# Designing a minibinder for a DUF5615 protein

An arginine near the end of the target chain, the last in a run of alternating arginines, offers a long side chain tipped with positive charge. It belongs to a DUF5615 domain-containing protein from a Chloroflexota bacterium, the target of an 82-residue minibinder. All structures and effects of substitutions here are inferred by computation, not measured.

Target sequence: MARFLVDGNMPAGTAPVLRSLGHDASDVRELAMSNSDDDEIFRLCHAETRTIVTRDRDFGELVIGQPSHPGVVLLRVGGLRSAAIIDRLVEALTSLEEPPISYSGRIVVIERTRVRIRTA

Starting binder: QPKTFDLKVKAKNGNDPSDYVMELNDIPEMVLVIDEDGNLVLEFQKDQVPGADLSILEIGKSYVFYLYEEQGNIDVYIIRKQ

Predicted complex (target, then binder):
């Protein structure tokens, strides 16, 4: 089980699906933060120790020089429809459960056919 | 620059299960192979990766390959042995 914050650029069904799988997932839209800037969203991730799930590459830049950040899951799966984006996210996260990885201090880049895990 | 491995697993000589090999663009520091039940079934250090023997892997099953490089970077592939 992991703790996520889902960015507003993800499909609306993302957090409910992650919760159905046993994750502690919140969506910025559920928190009335749909218009919040990236710094504000990132501050909440820190305060609540939540890994951000996003399609915005700029979150990778926000964690540069921040070794204690709670992690970034970045989807680079352009061309997929919303349901396929959620399916790919679930598939990728499941592949990282055995052996389990720590998201803390890492950028997890989900591509269509692979996952790339990088330490910031 | 992060390495790109572009892992493929294929039969070297047709469909012989004993001839399946990893094709890689570069050699990772370590490869772990995890089966569908989450068990570690193979581990190769860098010097063992070229020509690594995949014959224990079963035809028609899927495996998760973890390719480690220095500094903790990891590429993860889901591979079905066919």
């Amino acid at each position: 089980m992991a703790r996520f914050l889902v960015d507003g650029n993800m499909p609306a069904g993302t957090a409910p699906v992650l919760r159905s799988l046993g994750h502690d997932a919140s969506d910025v839209r559920e928190l009335a933060m749909s218009n919040s800037d990236d710094d504000e969203i990132f501050r909440l991730c820190h305060a609540e120790t939540r890994t951000i799930v996003t399609r915005d590459r700029d979150f990778g830049e926000l964690v540069i020089g921040q070794p204690s950040h709670p992690g970034v899951v970045l989807l680079r799966v352009g061309g997929l429809r919303s349901a396929a984006i959620i399916d790919r996210l679930v598939e990728a996260l499941t592949s990282l459960e055995e052996p389990p990885i720590s998201y803390s201090g890492r950028i997890v880049v989900i591509e269509r056919t692979r996952v790339r895990i990088r330490t910031a | 620059q992060p390495k790109t491995f572009d892992l493929k697993v294929k039969a070297k000589n047709g469909n012989d299960p004993s001839d399946y090999v990893m094709e890689l663009n570069d050699i990772p520091e370590m490869v772990l192979v995890i089966d569908e039940d989450g068990n570690l079934v193979l581990e190769f250090q860098k010097d063992q990766v070229p020509g690594a023997d995949l014959s224990i892997l079963e035809i028609g099953k899927s495996y998760v390959f973890y390719l480690y490089e220095e500094q903790g970077n990891i590429d993860v592939y889901i591979i079905r042995k066919q």

That arginine is target R118, which shares a strand with R114 and R116. Every substitution is in the binder. Each variant is made from, and compared with, the best design so far, and only improvements carry forward.

## Y66W

Q: Binder Y66, in strand 5, has no assignable contacts because the starting design cannot be placed reliably. Would Y66W compromise the hold on the target?

A: Unlikely; the predicted hold tightens greatly, and W66 is kept. It rests against target L96, P99 and I101, a nonpolar patch that probably suits its broad double ring.

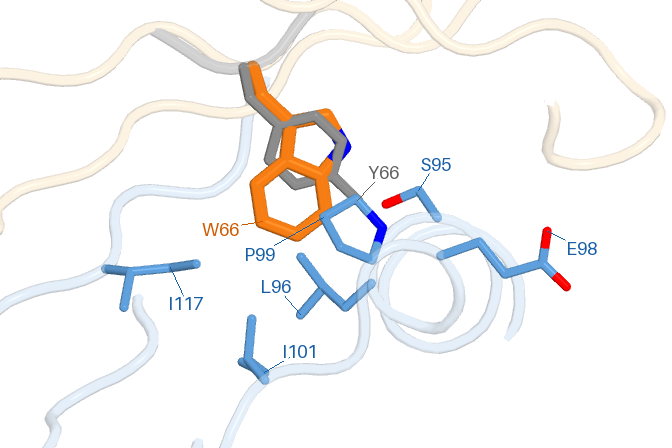
Y66W near target L96, P99 and I101, with the old side chain gray, the new one orange and target residues blue. Here and below, any dashes link polar atoms that lie close in one sampled model; the text goes by what most predictions agree on, which may be fewer bonds.

## V64F and D75I

Q: Binder V64, in strand 5, touches target S95, while D75, in strand 6, forms a salt bridge with target R118. What happens to binding with V64F and D75I?

A: Predicted binding falls sharply, and no reliable pose remains. Phenylalanine may crowd S95, or isoleucine may sit poorly among arginines; the pair cannot be separated.

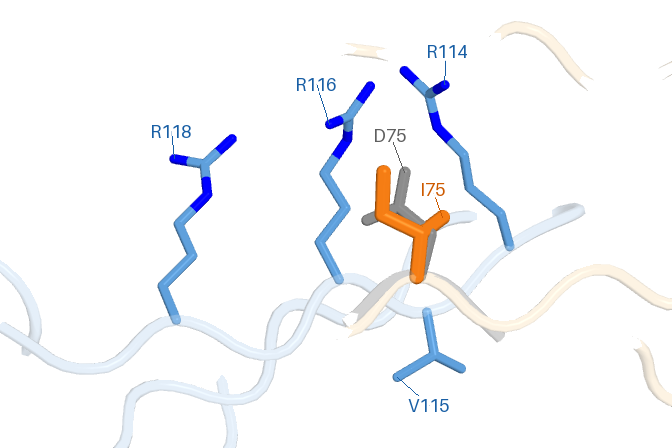
D75I beside target R114, R116 and R118.

## V64P

Q: Binder V64 lies against target S95. Is V64P an improvement or a regression?

A: A large predicted regression, with the binder's placement now uncertain. Proline lacks a backbone NH and may disrupt strand 5.

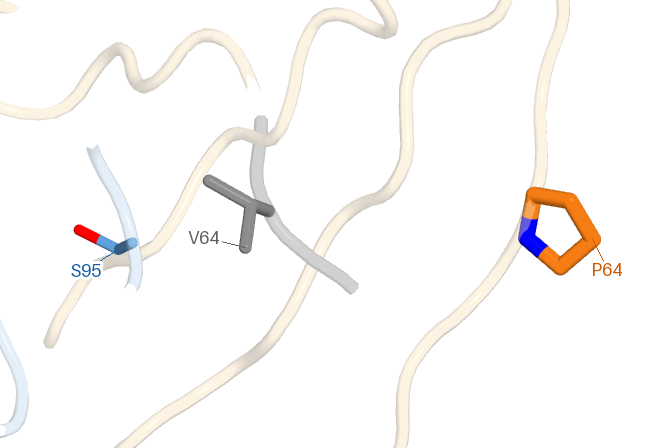
V64P near target S95, with the variant overlaid on the earlier design's pose.

## N73S

Q: Binder N73, in strand 6, leans against target R118. Does N73S make a better, worse or equivalent binder?

A: A much worse one, as modelled. Serine still touches R118, so the contacts do not explain the drop.

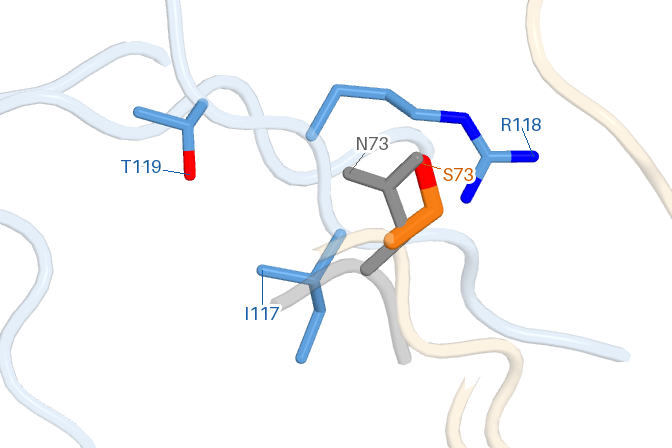
N73S beside target I117, R118 and T119.

## D75E and Y77I

Q: In binder strand 6, D75 pairs with target R118, and Y77 lies along target R114 and hydrogen-bonds to it. Would D75E with Y77I weaken the hold?

A: Yes, severely, according to the prediction. E75 forms salt bridges with R114, R116 and R118, but I77 touches R114 without hydrogen bonding. Binder D6 also loses its salt bridge to R114, and binder I78 leaves target S95. Extra charge pairs apparently do not compensate, though neither substitution is isolated.

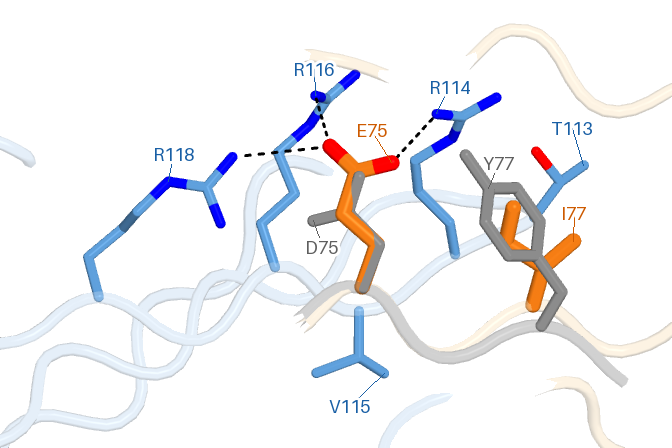
D75E and Y77I with target R114, R116 and R118.

## W66M and I74L

Q: Binder W66 covers target L96, P99 and I101. I74, in strand 6, touches target I117 and makes backbone hydrogen bonds with I117 and R118. How does binding respond to W66M with I74L?

A: It is expected to drop steeply. L74 preserves those contacts, while M66 reaches only P99. Reduced coverage of the patch is a plausible cause, but leucine may contribute.

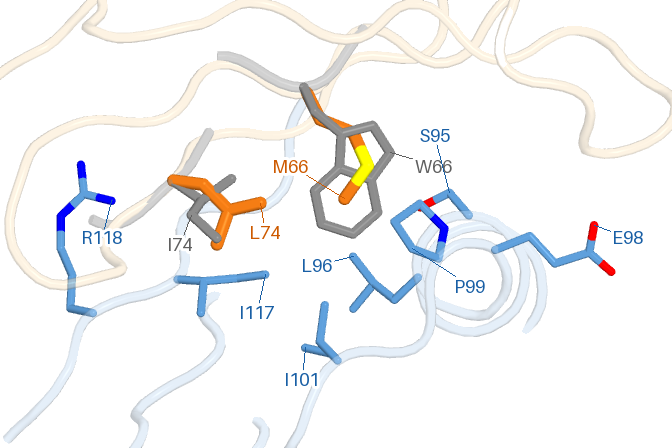
W66M and I74L with target L96, P99, I101 and I117.

## G51S and Q71E

Q: Binder loop residues G51 and Q71 make no consistent contact with the target. Is G51S with Q71E an improvement or a regression?

A: A predicted improvement, and both are kept. S51 stays off the interface, E71 grazes target T119, and binder W66 adds contact with target E98. Serine may stiffen its loop, or glutamate may complement the nearby arginines, but neither can be credited separately.

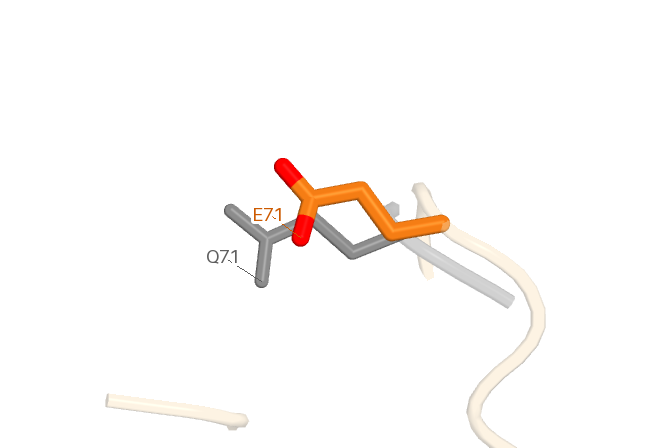
Q71E, with no target residue close enough to draw.

## M30K

Q: Binder M30, in strand 3, has no regular partner on the target. Is the M30K binder better, worse or equivalent?

A: Worse, by prediction. K30 also stays clear of the target, yet hydrogen bonds vanish from binder T4 to target R118 and from binder F5 and Y77 to target R114. Any effect seems indirect.

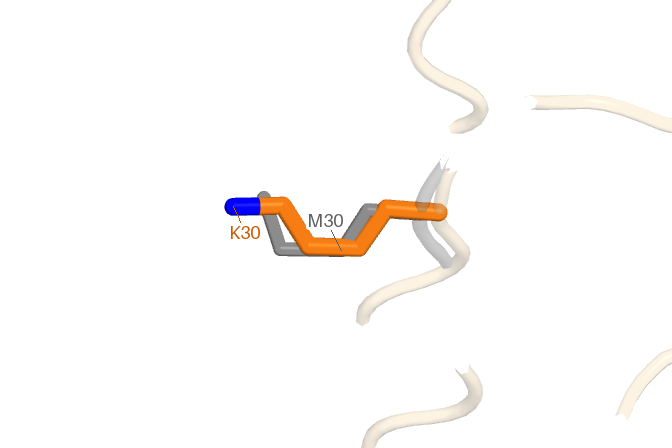
M30K, with no target residue near enough to show.

## I78P

Q: Binder I78, in strand 6, nestles against E91 and S95 of a target helix. Would I78P loosen the hold?

A: Yes, the modelled hold is far weaker. P78 touches target T113 instead, binder T4 and F5 lose their hydrogen bonds, and W66 leaves target E98. Proline probably distorts the strand while giving up the helix contact.

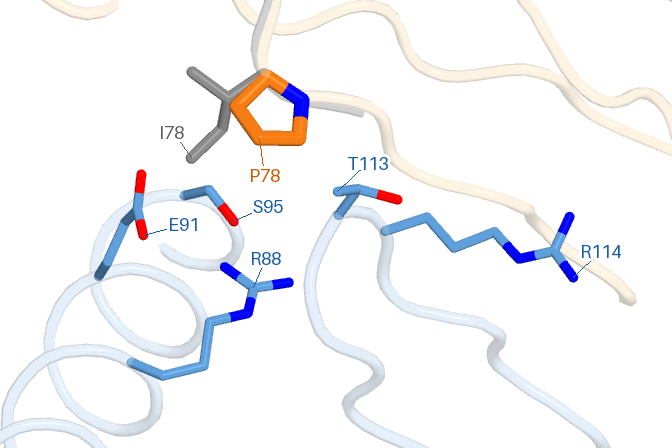
I78P among target E91, S95 and T113.

## D75Q

Q: Binder D75 makes a salt bridge with target R118. What happens to binding with D75Q?

A: It is predicted to stay about level, so D75 remains. Q75 rests against target R116, while the salt bridge and the hydrogen bonds from binder K3, T4 and F5 disappear. These interactions therefore seem dispensable, at least with a neutral, polar replacement.

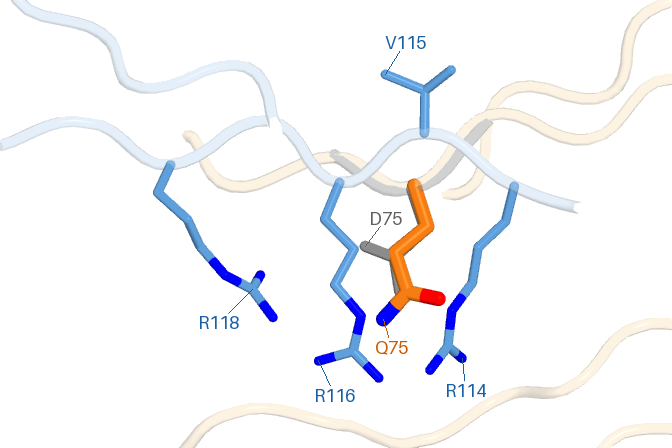
D75Q beside target R114, R116 and R118.

## Y77R

Q: Binder Y77 presses against target R114 and hydrogen-bonds to it. Is Y77R a step forward or back?

A: A long step back in predicted binding, leaving no dependable pose. An aromatic ring can lie favorably against arginine, whereas another positive charge probably repels it.

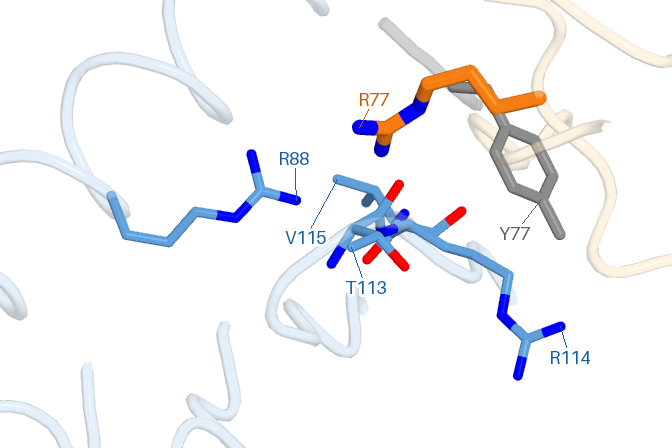
Y77R near target R88 and R114, with the variant overlaid on the earlier design's pose.

## I34F

Q: Binder I34, in strand 3, touches target P99. Does I34F give a better, worse or equivalent binder?

A: The prediction is far worse. F34 still meets P99, but binder V64 loses target S95, W66 loses E98, and T4 loses its bond to R118. The bulkier ring may nudge the binder out of position.

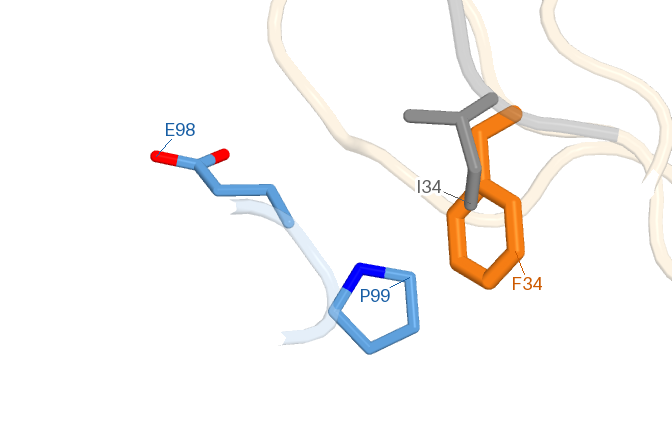
I34F beside target E98 and P99.

## N73T

Q: Binder N73 now touches target R118 and hydrogen-bonds to the T119 backbone. Would N73T compromise the hold?

A: Yes, the computed loss is large. T73 touches target R116 instead, and binder D75 gains salt bridges with R114 and R116. Binder K3 and T4 lose their bonds to R118, and W66 leaves E98. Like serine, threonine may be a poor stand-in for asparagine's amide.

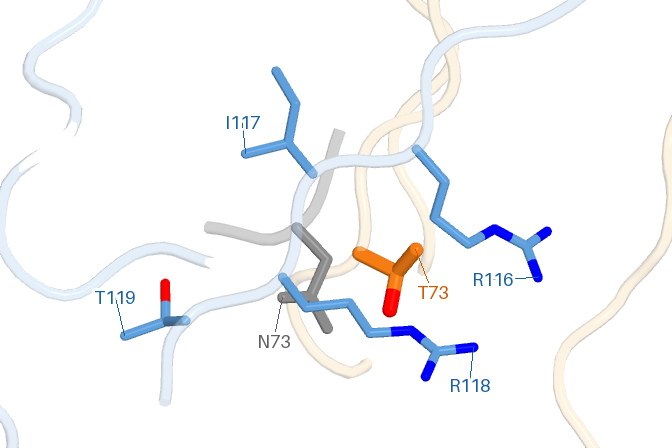
N73T with target R116, R118 and T119.

## M30K and E69D

Q: Neither binder M30 nor E69, in strand 5, consistently touches the target. What happens to binding with M30K and E69D together?

A: Predicted binding goes up, and both carry forward. Neither new residue makes a lasting target contact, so the mechanism is unclear. Since M30K alone fares worse, the comparison points to E69D, although it may need K30 to help.

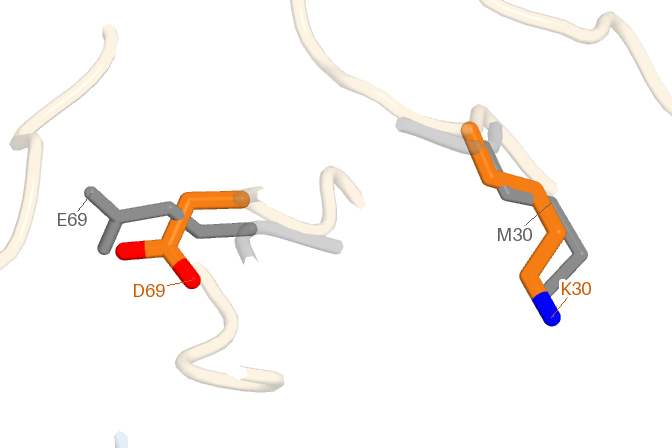
M30K and E69D, with no target residue close enough to draw.

## W66H

Q: Binder W66 spans target L96, E98, P99 and I101. Is W66H an improvement or a regression?

A: Neither; it is predicted to perform on par, and W66 stays. H66 touches P99 and hydrogen-bonds to the backbone of target S95. Binder L32 gains contact with P99, and N73 bonds to the T119 backbone. These additions may offset the smaller ring's reduced coverage.

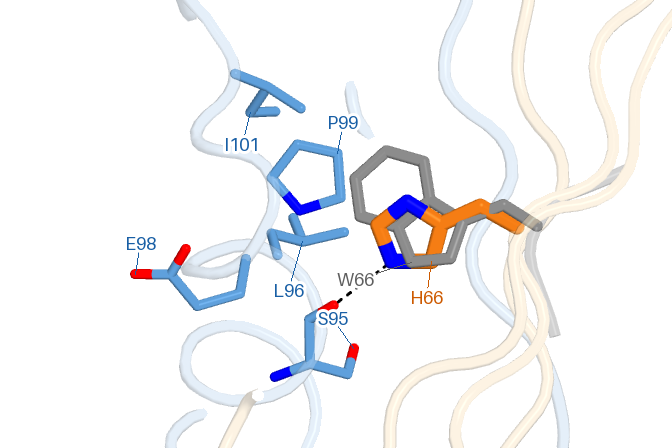
W66H among target S95, L96, P99 and I101.

## D6Q and I34N

Q: Binder D6, in a loop, forms a salt bridge with target R114, and I34 rests on target P99. Is D6Q with I34N better, worse or equivalent?

A: Worse, as computed. Q6 only brushes R114, and N34 only skims E98 and P99. Binder W66 loses E98, while T4 gains contact with target R116. The lost charge pair, the diminished nonpolar contact or both could be responsible.

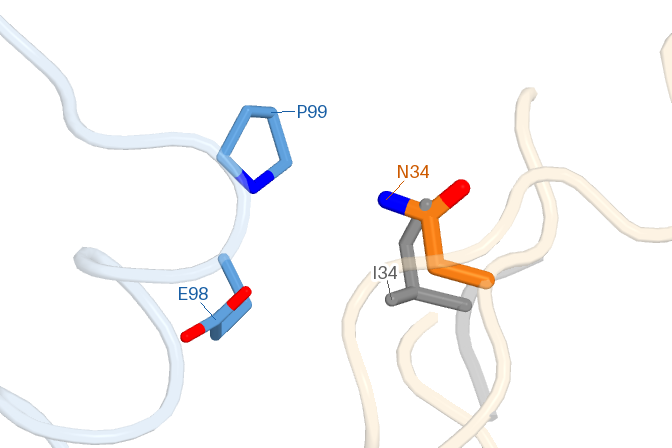
I34N beside target E98 and P99.

## T4S and D6N

Q: Binder loop residue T4 hydrogen-bonds to target R118, and D6 pairs with target R114. Would T4S with D6N weaken the hold?

A: Unlikely; the predicted hold is about the same, so neither is adopted. S4 keeps the bond to R118 and N6 hydrogen-bonds to R114, although binder Y77 loses its own bond there. Short polar side chains appear sufficient, even without a charge.

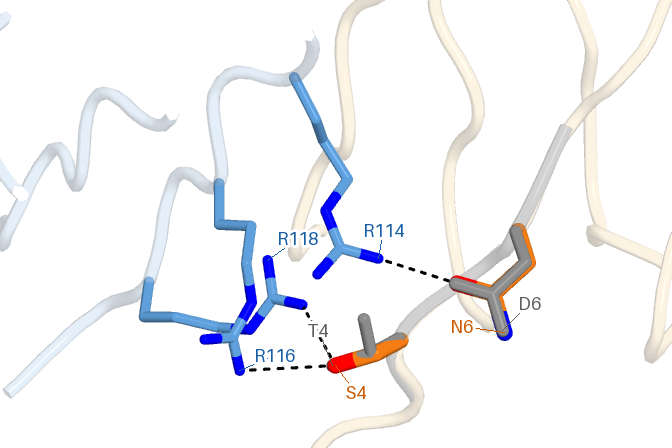
T4S and D6N with target R114, R116 and R118.

## D75E and V76M

Q: Binder D75 touches target R114 and pairs with R118. Its neighbor V76 contacts target L96 and shares a backbone hydrogen bond with V115. How does binding change with D75E and V76M?

A: It falls heavily in the prediction. E75 moves its salt bridge to R116, M76 keeps valine's contacts while also pressing on S95 and V115, and binder K3, T4 and F5 lose their hydrogen bonds. Methionine may crowd the interface, or glutamate may rearrange the arginines. Both D75E variants fare badly, but each includes another substitution.

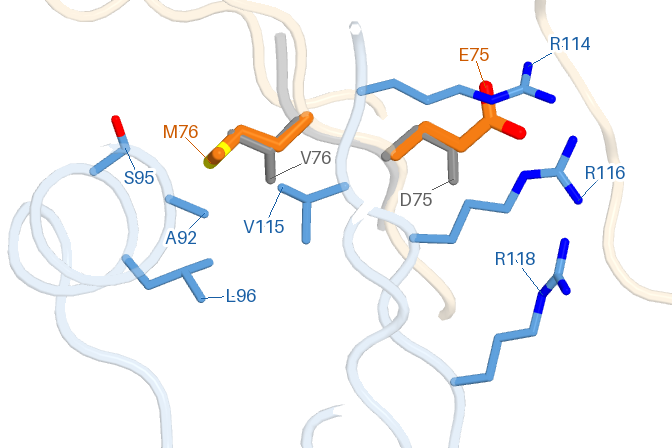
D75E and V76M with target S95, L96, V115, R116 and R118.

## N73E and I74L

Q: Binder N73 touches target R118, while I74 lies against target I117 and bonds through its backbone to both. Is N73E with I74L an improvement or a regression?

A: A large predicted regression. Both positions keep their contacts, and E73 adds a bond to the T119 backbone. Binder T4 switches from R118 to R116, D75 gains a salt bridge with R116, and K3 and F5 lose their backbone bonds. The binder may have shifted subtly, but I74L is never tested alone, so the cause remains open.

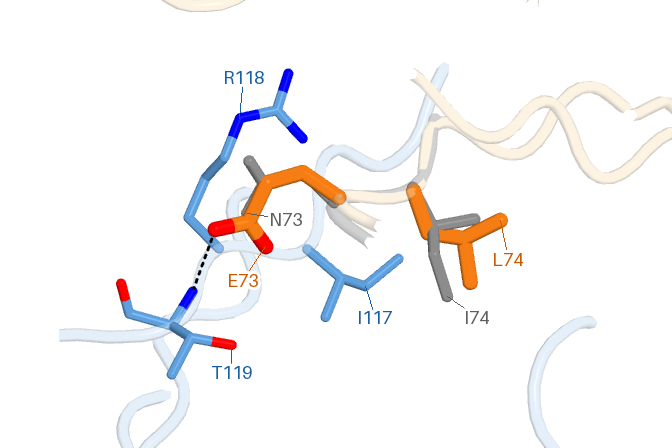
N73E and I74L beside target I117, R118 and T119.

## The resulting design

The best design overall carries M30K, G51S, Y66W, E69D and Q71E. It is predicted to bind far better than the start, with a confidently modelled interface.

Final binder: QPKTFDLKVKAKNGNDPSDYVMELNDIPEKVLVIDEDGNLVLEFQKDQVPSADLSILEIGKSYVFWLYDEEGNIDVYIIRKQ

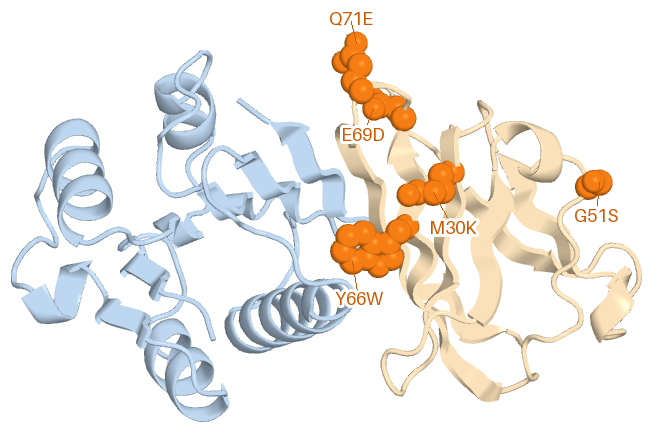
The final complex, with the target pale blue, the binder pale orange and side chains that differ from the start as orange spheres.

## What this target wants

The predictions favor a binder strand that pairs with the target's arginine-rich strand, through backbone bonds from binder I74 to target I117 and from V76 to V115. They favor retaining these branched nonpolar residues, along with V64 and I78 against the target helix. At the patch around target P99, they favor tryptophan at binder position 66, with histidine a comparable alternative, and isoleucine at 34.

Facing the arginines, the predictions favor asparagine at binder position 73, aspartate or glutamine at 75, and tyrosine at 77. Binder residues 2 to 6 also meet target R114 and R118, and short polar side chains suit positions 4 and 6. Changes off the interface can help, though here only in combinations.

The predictions argue against proline at binder positions 64 and 78, phenylalanine at 34, serine or threonine at 73, and arginine at 77. They also caution against simply adding salt bridges, since every variant that gains one is modelled to bind much worse.